The starting design is a 68-residue helical minibinder directed at a putative pyridoxamine 5'-phosphate oxidase domain-containing protein from Candidatus Peregrinibacteria.

Target sequence: MIRALTDNEIHELLEKECYGHLACIEKPKRPYVVPITYVYHENALYSFSFQGTKIDIMRKNPHVCFQVERLREENQWRSAMVWGTFEELSGKERDAAMSRILERLWWESNRDHPIFLPFRNSAETLEKSKHEKNVVLYRILMEEKTGRLEQYE

Starting design: RSVYEETLEVAAEMVVPFFHSKGIVVTLEDDYLTDADDAGLPGQQRKDLREFRKLVEKVTLYLYRFSW

The predicted pose of the binder on its target:
Amino acid sequence: MIRALTDNEIHELLEKECYGHLACIEKPKRPYVVPITYVYHENALYSFSFQGTKIDIMRKNPHVCFQVERLREENQWRSAMVWGTFEELSGKERDAAMSRILERLWWESNRDHPIFLPFRNSAETLEKSKHEKNVVLYRILMEEKTGRLEQYE
Amino acid sequence: RSVYEETLEVAAEMVVPFFHSKGIVVTLEDDYLTDADDAGLPGQQRKDLREFRKLVEKVTLYLYRFSW
Repeated sequence: MIRALTDNEIHELLEKECYGHLACIEKPKRPYVVPITYVYHENALYSFSFQGTKIDIMRKNPHVCFQVERLREENQWRSAMVWGTFEELSGKERDAAMSRILERLWWESNRDHPIFLPFRNSAETLEKSKHEKNVVLYRILMEEKTGRLEQYE
Repeated sequence: RSVYEETLEVAAEMVVPFFHSKGIVVTLEDDYLTDADDAGLPGQQRKDLREFRKLVEKVTLYLYRFSW
């Protein structure tokens, strides 16, 4: 059976997952899609990043689309799509978002789920950065959402 | 120094004040990235360092992989 997600099912999916894809619009004929990690809280998706292409794009055009999914088995999956607006955080809002993200990541590190560790030696062969490493904290203010699922009958 | 090691330093700098807000004090030295000398530490300090390393590595992973 395939059907639309209810609002509660969309909220559950957003709350339980922490990884999805953020689409932004560089210009009318050039969408840009990258993965992000996020924390869902009070109708917003909070995330963090170094400066990069998605941040440049969203600073110029803040209208975005976000997709998240849960894949379990061949006929058991959920997917939600969210339309919203990028907002870069500063001051007290930035500090609060930082604490919320770190609290969620700390909680996840204590679950039974595997902790993904990057390969340190292979990472050492990567390009050295010449730019200042500043962390951008931002949120996506949710405006509209929809979703679908498939499940065994 | 590699991009990964620079990312680790940034992640540690994010986590230190967060841990301080929880009453957990960790100094930023190279040994926070390994457990080689942990055997000589008090039990709570060893647990705190282990928790710190796990969170730092998780933050590092996301910054390193998802900043483009």

All structures and binding changes described here are computed, and none has been checked by experiment.

The binder rests on its first and third helices. Its Phe18, Phe19, Lys22, Ile24, Glu51 and Leu55 gather around Trp106 on a target helix, while its Met14, Tyr62 and Leu63 meet Phe48 on a target strand. The binder's tail, Phe66 to Trp68, reaches target Tyr19, Val34, Pro35 and Phe50. Each mutant is compared with the parent sequence, the best design up to that point, and its mutations are kept only where stated.

## Mutant 1: F18M

F18M, in the first helix, is predicted to bind worse. Methionine still meets target Leu102, Glu103 and Trp106 but not Ser99, and binder Ile24 loses touch with Trp106. A flexible chain probably fills this space less fully than the ring.

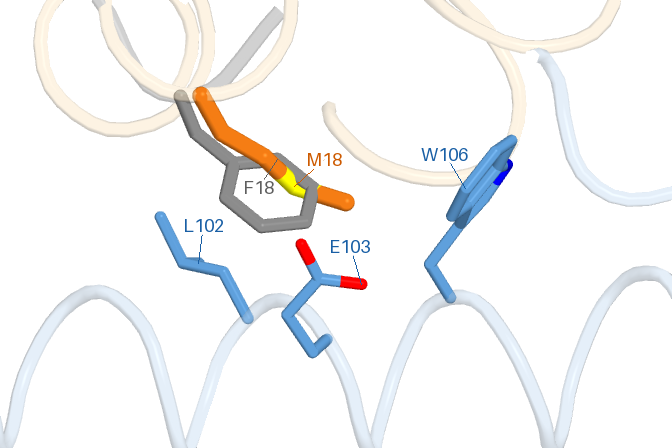
F18M beside target Leu102, Glu103 and Trp106, with the old side chain gray, the new one orange and target residues blue. Only one of the repeated predictions is pictured each time, with dashes for its possible hydrogen bonds; the discussion ignores those that don't recur across predictions.

## Mutant 2: E57D

E57D is strongly disfavored by the calculation. Glu57, in the binder's third helix, only grazes target Leu117, yet shortening it leaves no reliable binding arrangement. The contacts do not explain so large an effect.

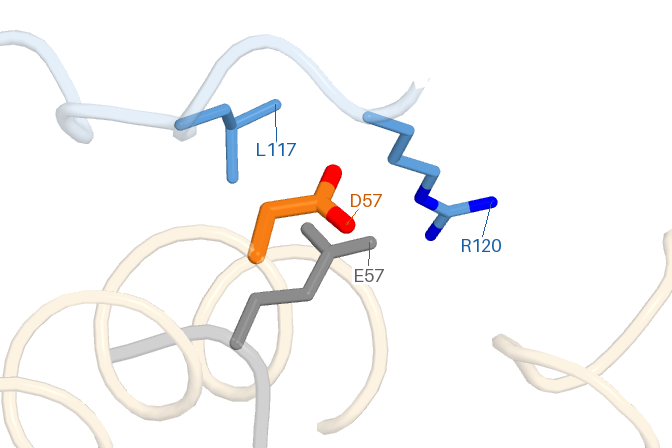
E57D near target Leu117 and Arg120.

## Mutant 3: Y62R

Y62R comes out far behind in the prediction. The third-helix tyrosine lies against target Thr37, Phe48 and Leu105, and with arginine the binder cannot be placed with confidence. Burying a charge in this largely nonpolar patch is a likely cost.

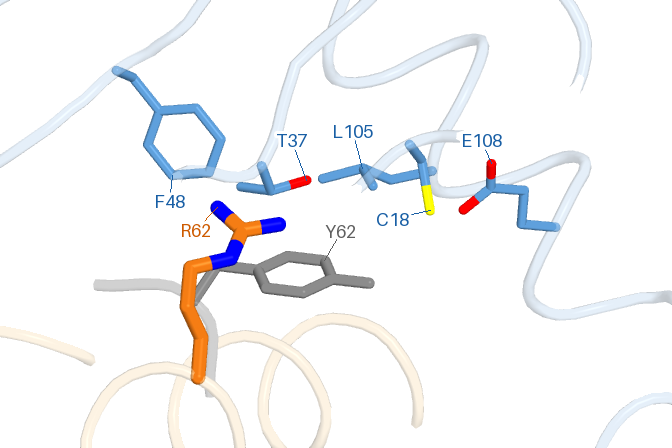
Y62R with target Thr37, Phe48 and Leu105.

## Mutant 4: M14F

M14F is predicted to be very damaging. Methionine reaches from the first helix to target Phe48 and Met98, whereas phenylalanine gives no dependable complex. Both are hydrophobic, so the rigid ring may simply fit badly.

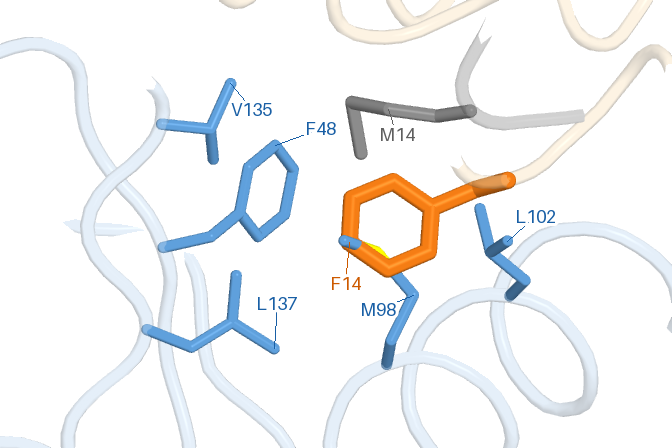
M14F among target Phe48, Met98, Leu102 and Val135.

## Mutant 5: V15R, F19P, L33V

Together, V15R, F19P and L33V are predicted to bind far worse. In the parent sequence, Val15 brushes target Leu102, Phe19 rests on target Trp106, and loop residue Leu33 has no lasting contact. The mutant's placement is uncertain. Proline could disrupt the first helix and arginine brings charge toward a leucine, but neither effect is isolated.

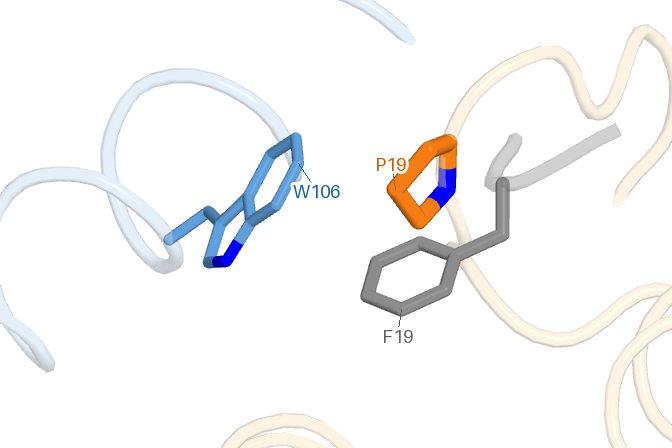
F19P beside target Trp106.

## Mutant 6: F18H

The calculation strongly disfavors F18H. Phenylalanine's fit against target Ser99, Leu102, Glu103 and Trp106 gives way to an uncertain pose. Histidine is aromatic but smaller and more polar, suggesting that a ring alone is not enough.

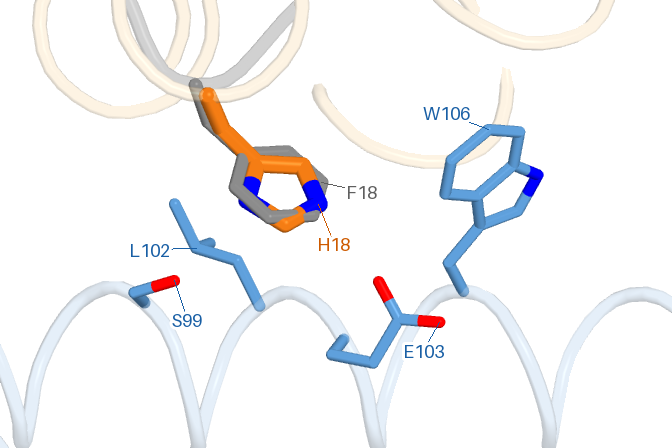
F18H with target Ser99, Leu102, Glu103 and Trp106.

## Mutant 7: W68N

W68N is predicted to bind better and enters the parent sequence. The terminal tryptophan lies on target Val34 and Pro35, while asparagine only skims target Tyr32, Val34, Thr53 and Lys54. Elsewhere, binder Glu9 gains a hydrogen bond to target Asn121, and binder Leu28 meets target Ala123. A smaller, polar end may let the rest of the binder settle more comfortably.

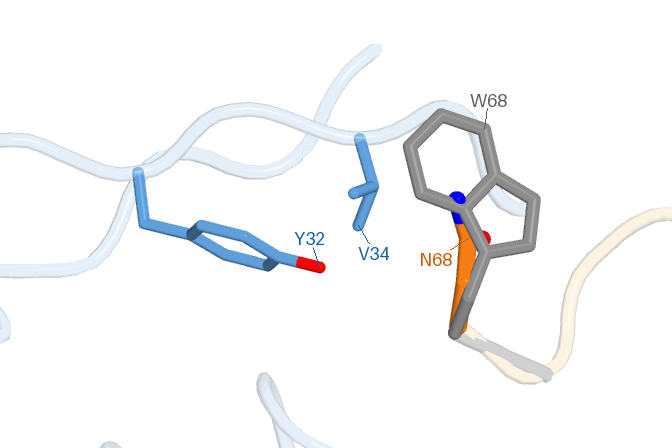
W68N near target Tyr32 and Val34.

## Mutant 8: E13Q

E13Q is predicted to be tolerated, with essentially no change, and is not kept. The first-helix glutamate hydrogen-bonds to target Ser129 and the backbone from Lys130 to Glu132. Glutamine holds no consistent contact, the binder shifts, and its Glu9 releases target Asn121. These polar links therefore appear dispensable.

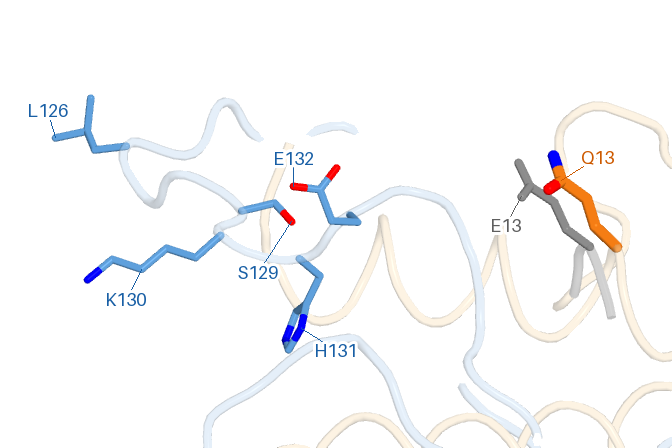
E13Q alongside target Leu126 and Ser129 through Glu132.

## Mutant 9: F18E, K54I, L55M

The combination of F18E, K54I and L55M falls far behind in the prediction. Beforehand, binder Phe18 and Leu55 both touch target Trp106, and binder Lys54 meets target Ser109 and Pro114. Afterward no trustworthy pose emerges. A charge replacing Phe18 is a plausible cause, though the two third-helix mutations may contribute.

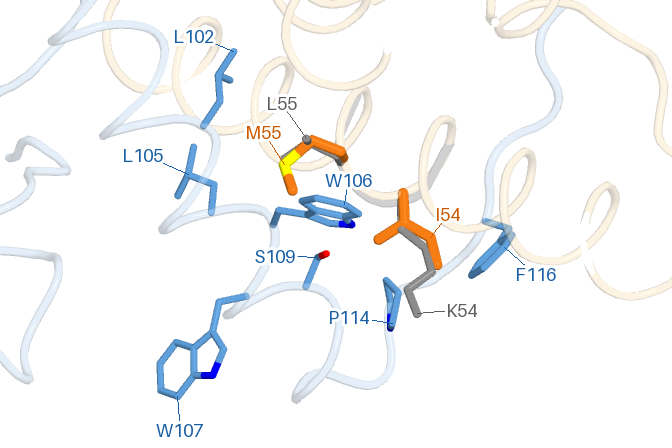
K54I and L55M near target Leu105, Trp106, Ser109 and Pro114.

## Mutant 10: F66A

F66A is disfavored by the calculation. Alanine preserves the tail's backbone hydrogen bond to target Lys54 but gives up the ring's contact with target Tyr19 and Pro35. The binder moves, and new contacts, including its Met14 with target Glu132, apparently fail to compensate.

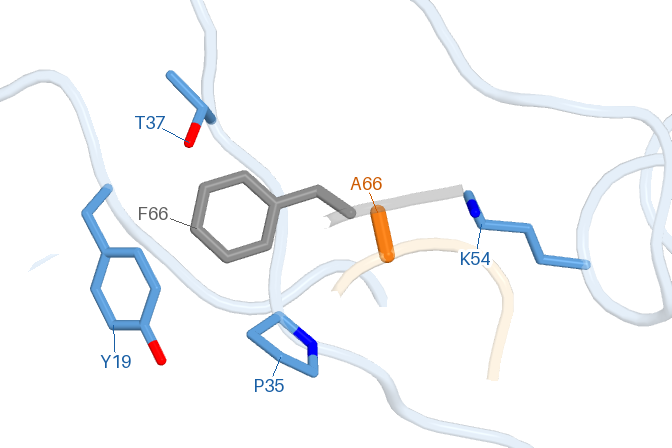
F66A with target Tyr19, Pro35, Thr37 and Lys54.

## Mutant 11: E51W

E51W, in the third helix, is predicted to bind much worse. Glutamate's hydrogen bond to target Trp106 is exchanged for packing against Trp106, Ser109 and Asn110. The pose changes, and binder Lys58 gains a salt bridge with target Glu108. A hydrogen-bond acceptor seems to suit this site better than added bulk.

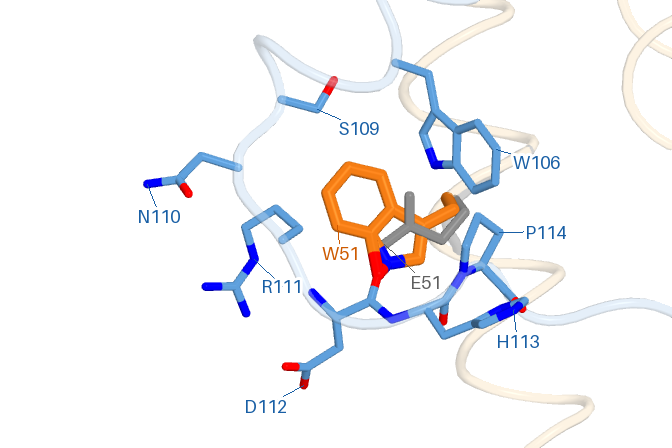
E51W beside target Trp106, Ser109 and Asn110.

## Mutant 12: E51Q, F66K, N68E

E51Q, F66K and N68E are jointly predicted to be highly damaging. In the repositioned binder, Gln51 retains the hydrogen bond to target Trp106, and Glu68 only grazes target Pro35. Lys66 loses both the packing on target Tyr19 and Pro35 and the backbone bond to target Lys54. That loss echoes F66A, but its share of the outcome is unknown.

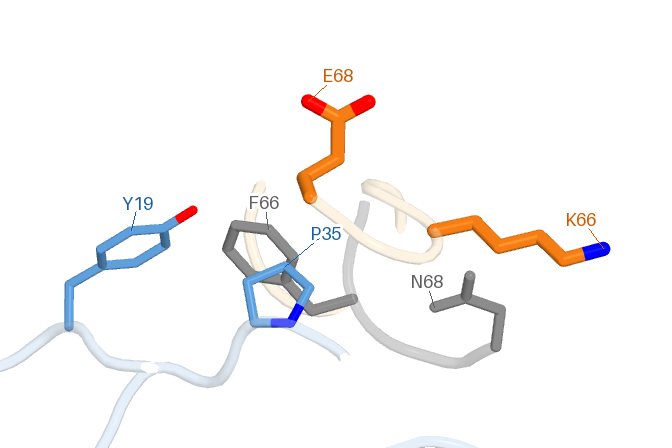
N68E and F66K near target Tyr19 and Pro35.

## Mutant 13: L63V

L63V is heavily disfavored by the calculation. Leucine extends from the third helix onto target Phe48, Ser49 and Phe50, and valine leaves no convincing complex. Its shorter, beta-branched side chain may fall short of the strand, and it is also less suited to a helix.

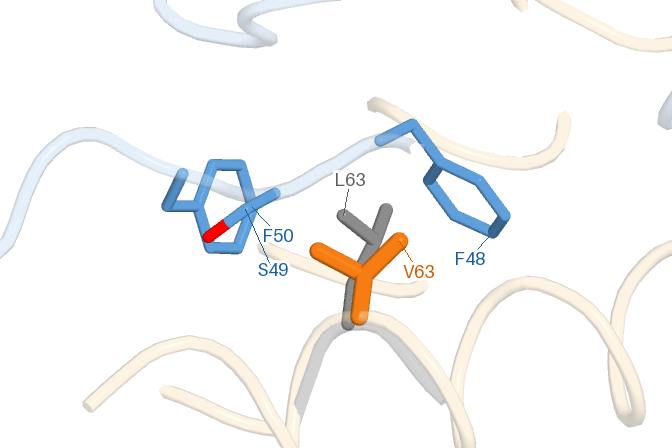
L63V with target Phe48, Ser49 and Phe50.

## Mutant 14: F18L

F18L comes out behind in the prediction. Like methionine, leucine keeps target Leu102, Glu103 and Trp106 but misses Ser99. Binder Glu13 also loses its bond to the backbone of target His131. Hydrophobic character seems sufficient to hold the site, with phenylalanine's broad ring fitting best among the residues tried.

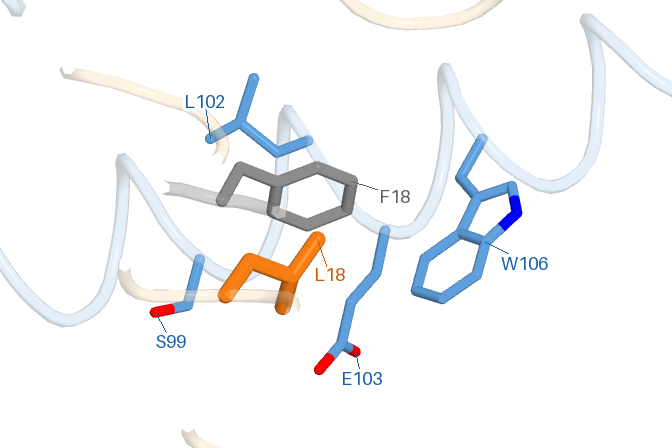
F18L among target Ser99, Leu102, Glu103 and Trp106.

## Mutant 15: Y32D, E57R, S67H

With Y32D, E57R and S67H, the design is predicted to bind worse. As the binder shifts, its second-helix position 32 loses a faint contact with target Phe119, and position 57 leaves target Ile115 and Leu117. Binder Ser67 touches target Phe50 and hydrogen-bonds to its backbone, whereas histidine bonds to target Tyr32 and leans on Val34. Any of these changes could be responsible.

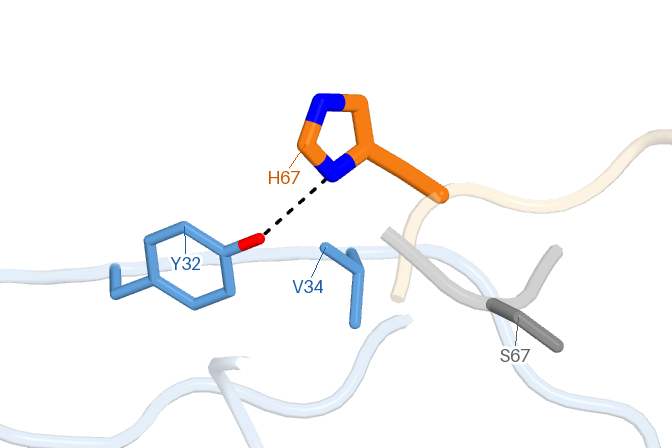
S67H near target Tyr32 and Val34.

## Mutant 16: K58L

K58L is strongly favored by the calculation and joins W68N in the parent sequence. The third-helix lysine lies along target Leu105, Glu108 and Ser109 and forms a salt bridge with Asp112. Leucine keeps that packing, drops the bridge and adds target Phe116, suggesting a site that prefers nonpolar surface to charge.

The binder also resettles: its Glu51 meets target Asn110, and its Arg65 hydrogen-bonds to the backbone of target Phe119. Binder Tyr4, Leu8 and Glu9 lose contacts, as in several disfavored mutants, so those losses alone say little about the outcome.

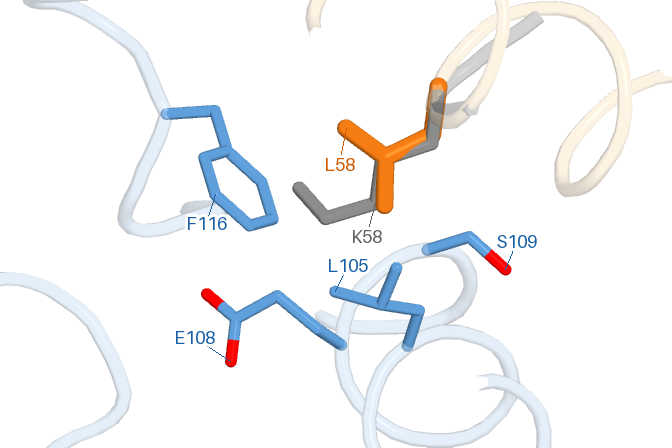
K58L with target Leu105, Glu108, Ser109 and Phe116.

## Mutant 17: L55F, L58G, R65E

The prediction puts L55F, L58G and R65E together far behind. In the parent sequence, both leucines touch target Leu105 and Arg65 engages target Phe119, while the mutant has no reliable placement. Phenylalanine may crowd the interface, glycine removes a side chain and may loosen the third helix, and glutamate reverses a charge. Their effects cannot be separated.

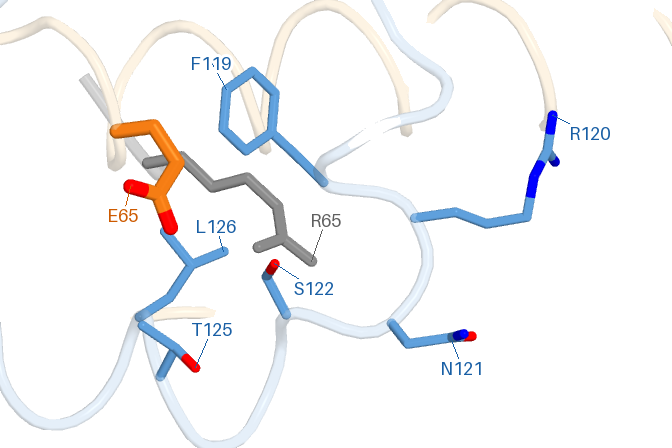
R65E near target Phe119, Arg120 and Asn121.

## Mutant 18: D31A, Y62I, Y64L

D31A, Y62I and Y64L are predicted to be advantageous as a set, and all are kept. Binder position 31, in the second helix, has no persistent contact either way, and position 64 stays on target Leu126. Ile62 gives up tyrosine's contact with target Ile36 and its hydrogen bonds to the backbone of Thr37 and Phe48, but still nestles against the latter two and adds Leu105. In the tail, Phe66 picks up target Tyr19 and Thr37. Compact aliphatic side chains may seat the third helix better, though no single mutation can take the credit.

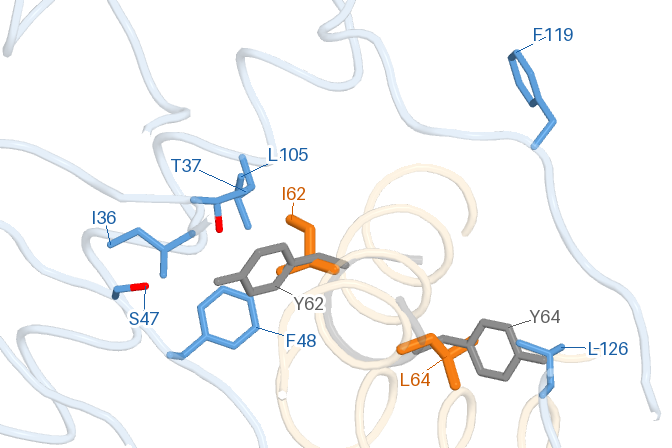
Y62I and Y64L with target Thr37, Phe48, Leu105 and Leu126.

## What the predictions favor

The best design overall is mutant 18, which carries D31A, K58L, Y62I, Y64L and W68N. It is predicted to bind far better than the starting design, and its interface is modelled with confidence.

Final design: RSVYEETLEVAAEMVVPFFHSKGIVVTLEDAYLTDADDAGLPGQQRKDLREFRKLVELVTLILLRFSN

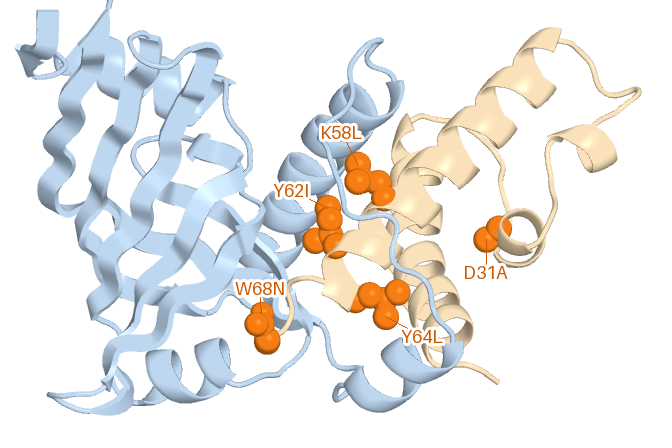
The final complex, with the target pale blue, the binder pale orange and side chains that differ from the start as orange spheres.

The predictions favor a hydrophobic binder face that spans the target helix around Leu105 and Trp106 and the target strand from Phe48 to Phe50. On the binder, single mutations support phenylalanine at 18, flexible methionine at 14 and leucine at 58 and 63. Position 62 accepts tyrosine or, with its accompanying mutations, isoleucine. Phe19 and Leu55 also cover target Trp106, although they are only tested in combinations.

Around that face, the calculation prefers a hydrogen-bond acceptor at binder position 51 for target Trp106, phenylalanine at 66 for target Tyr19 and Pro35, and small, polar asparagine over tryptophan at 68. It also prefers glutamate to aspartate at 57, for reasons the contacts leave unclear.

The predictions argue against polar or smaller residues at binder position 18, arginine at 62, bulky rings at 14 or 51, and shorter side chains at 63 or 66. Peripheral hydrogen bonds from Glu9 and Glu13 appear to matter much less than a close nonpolar fit at the center.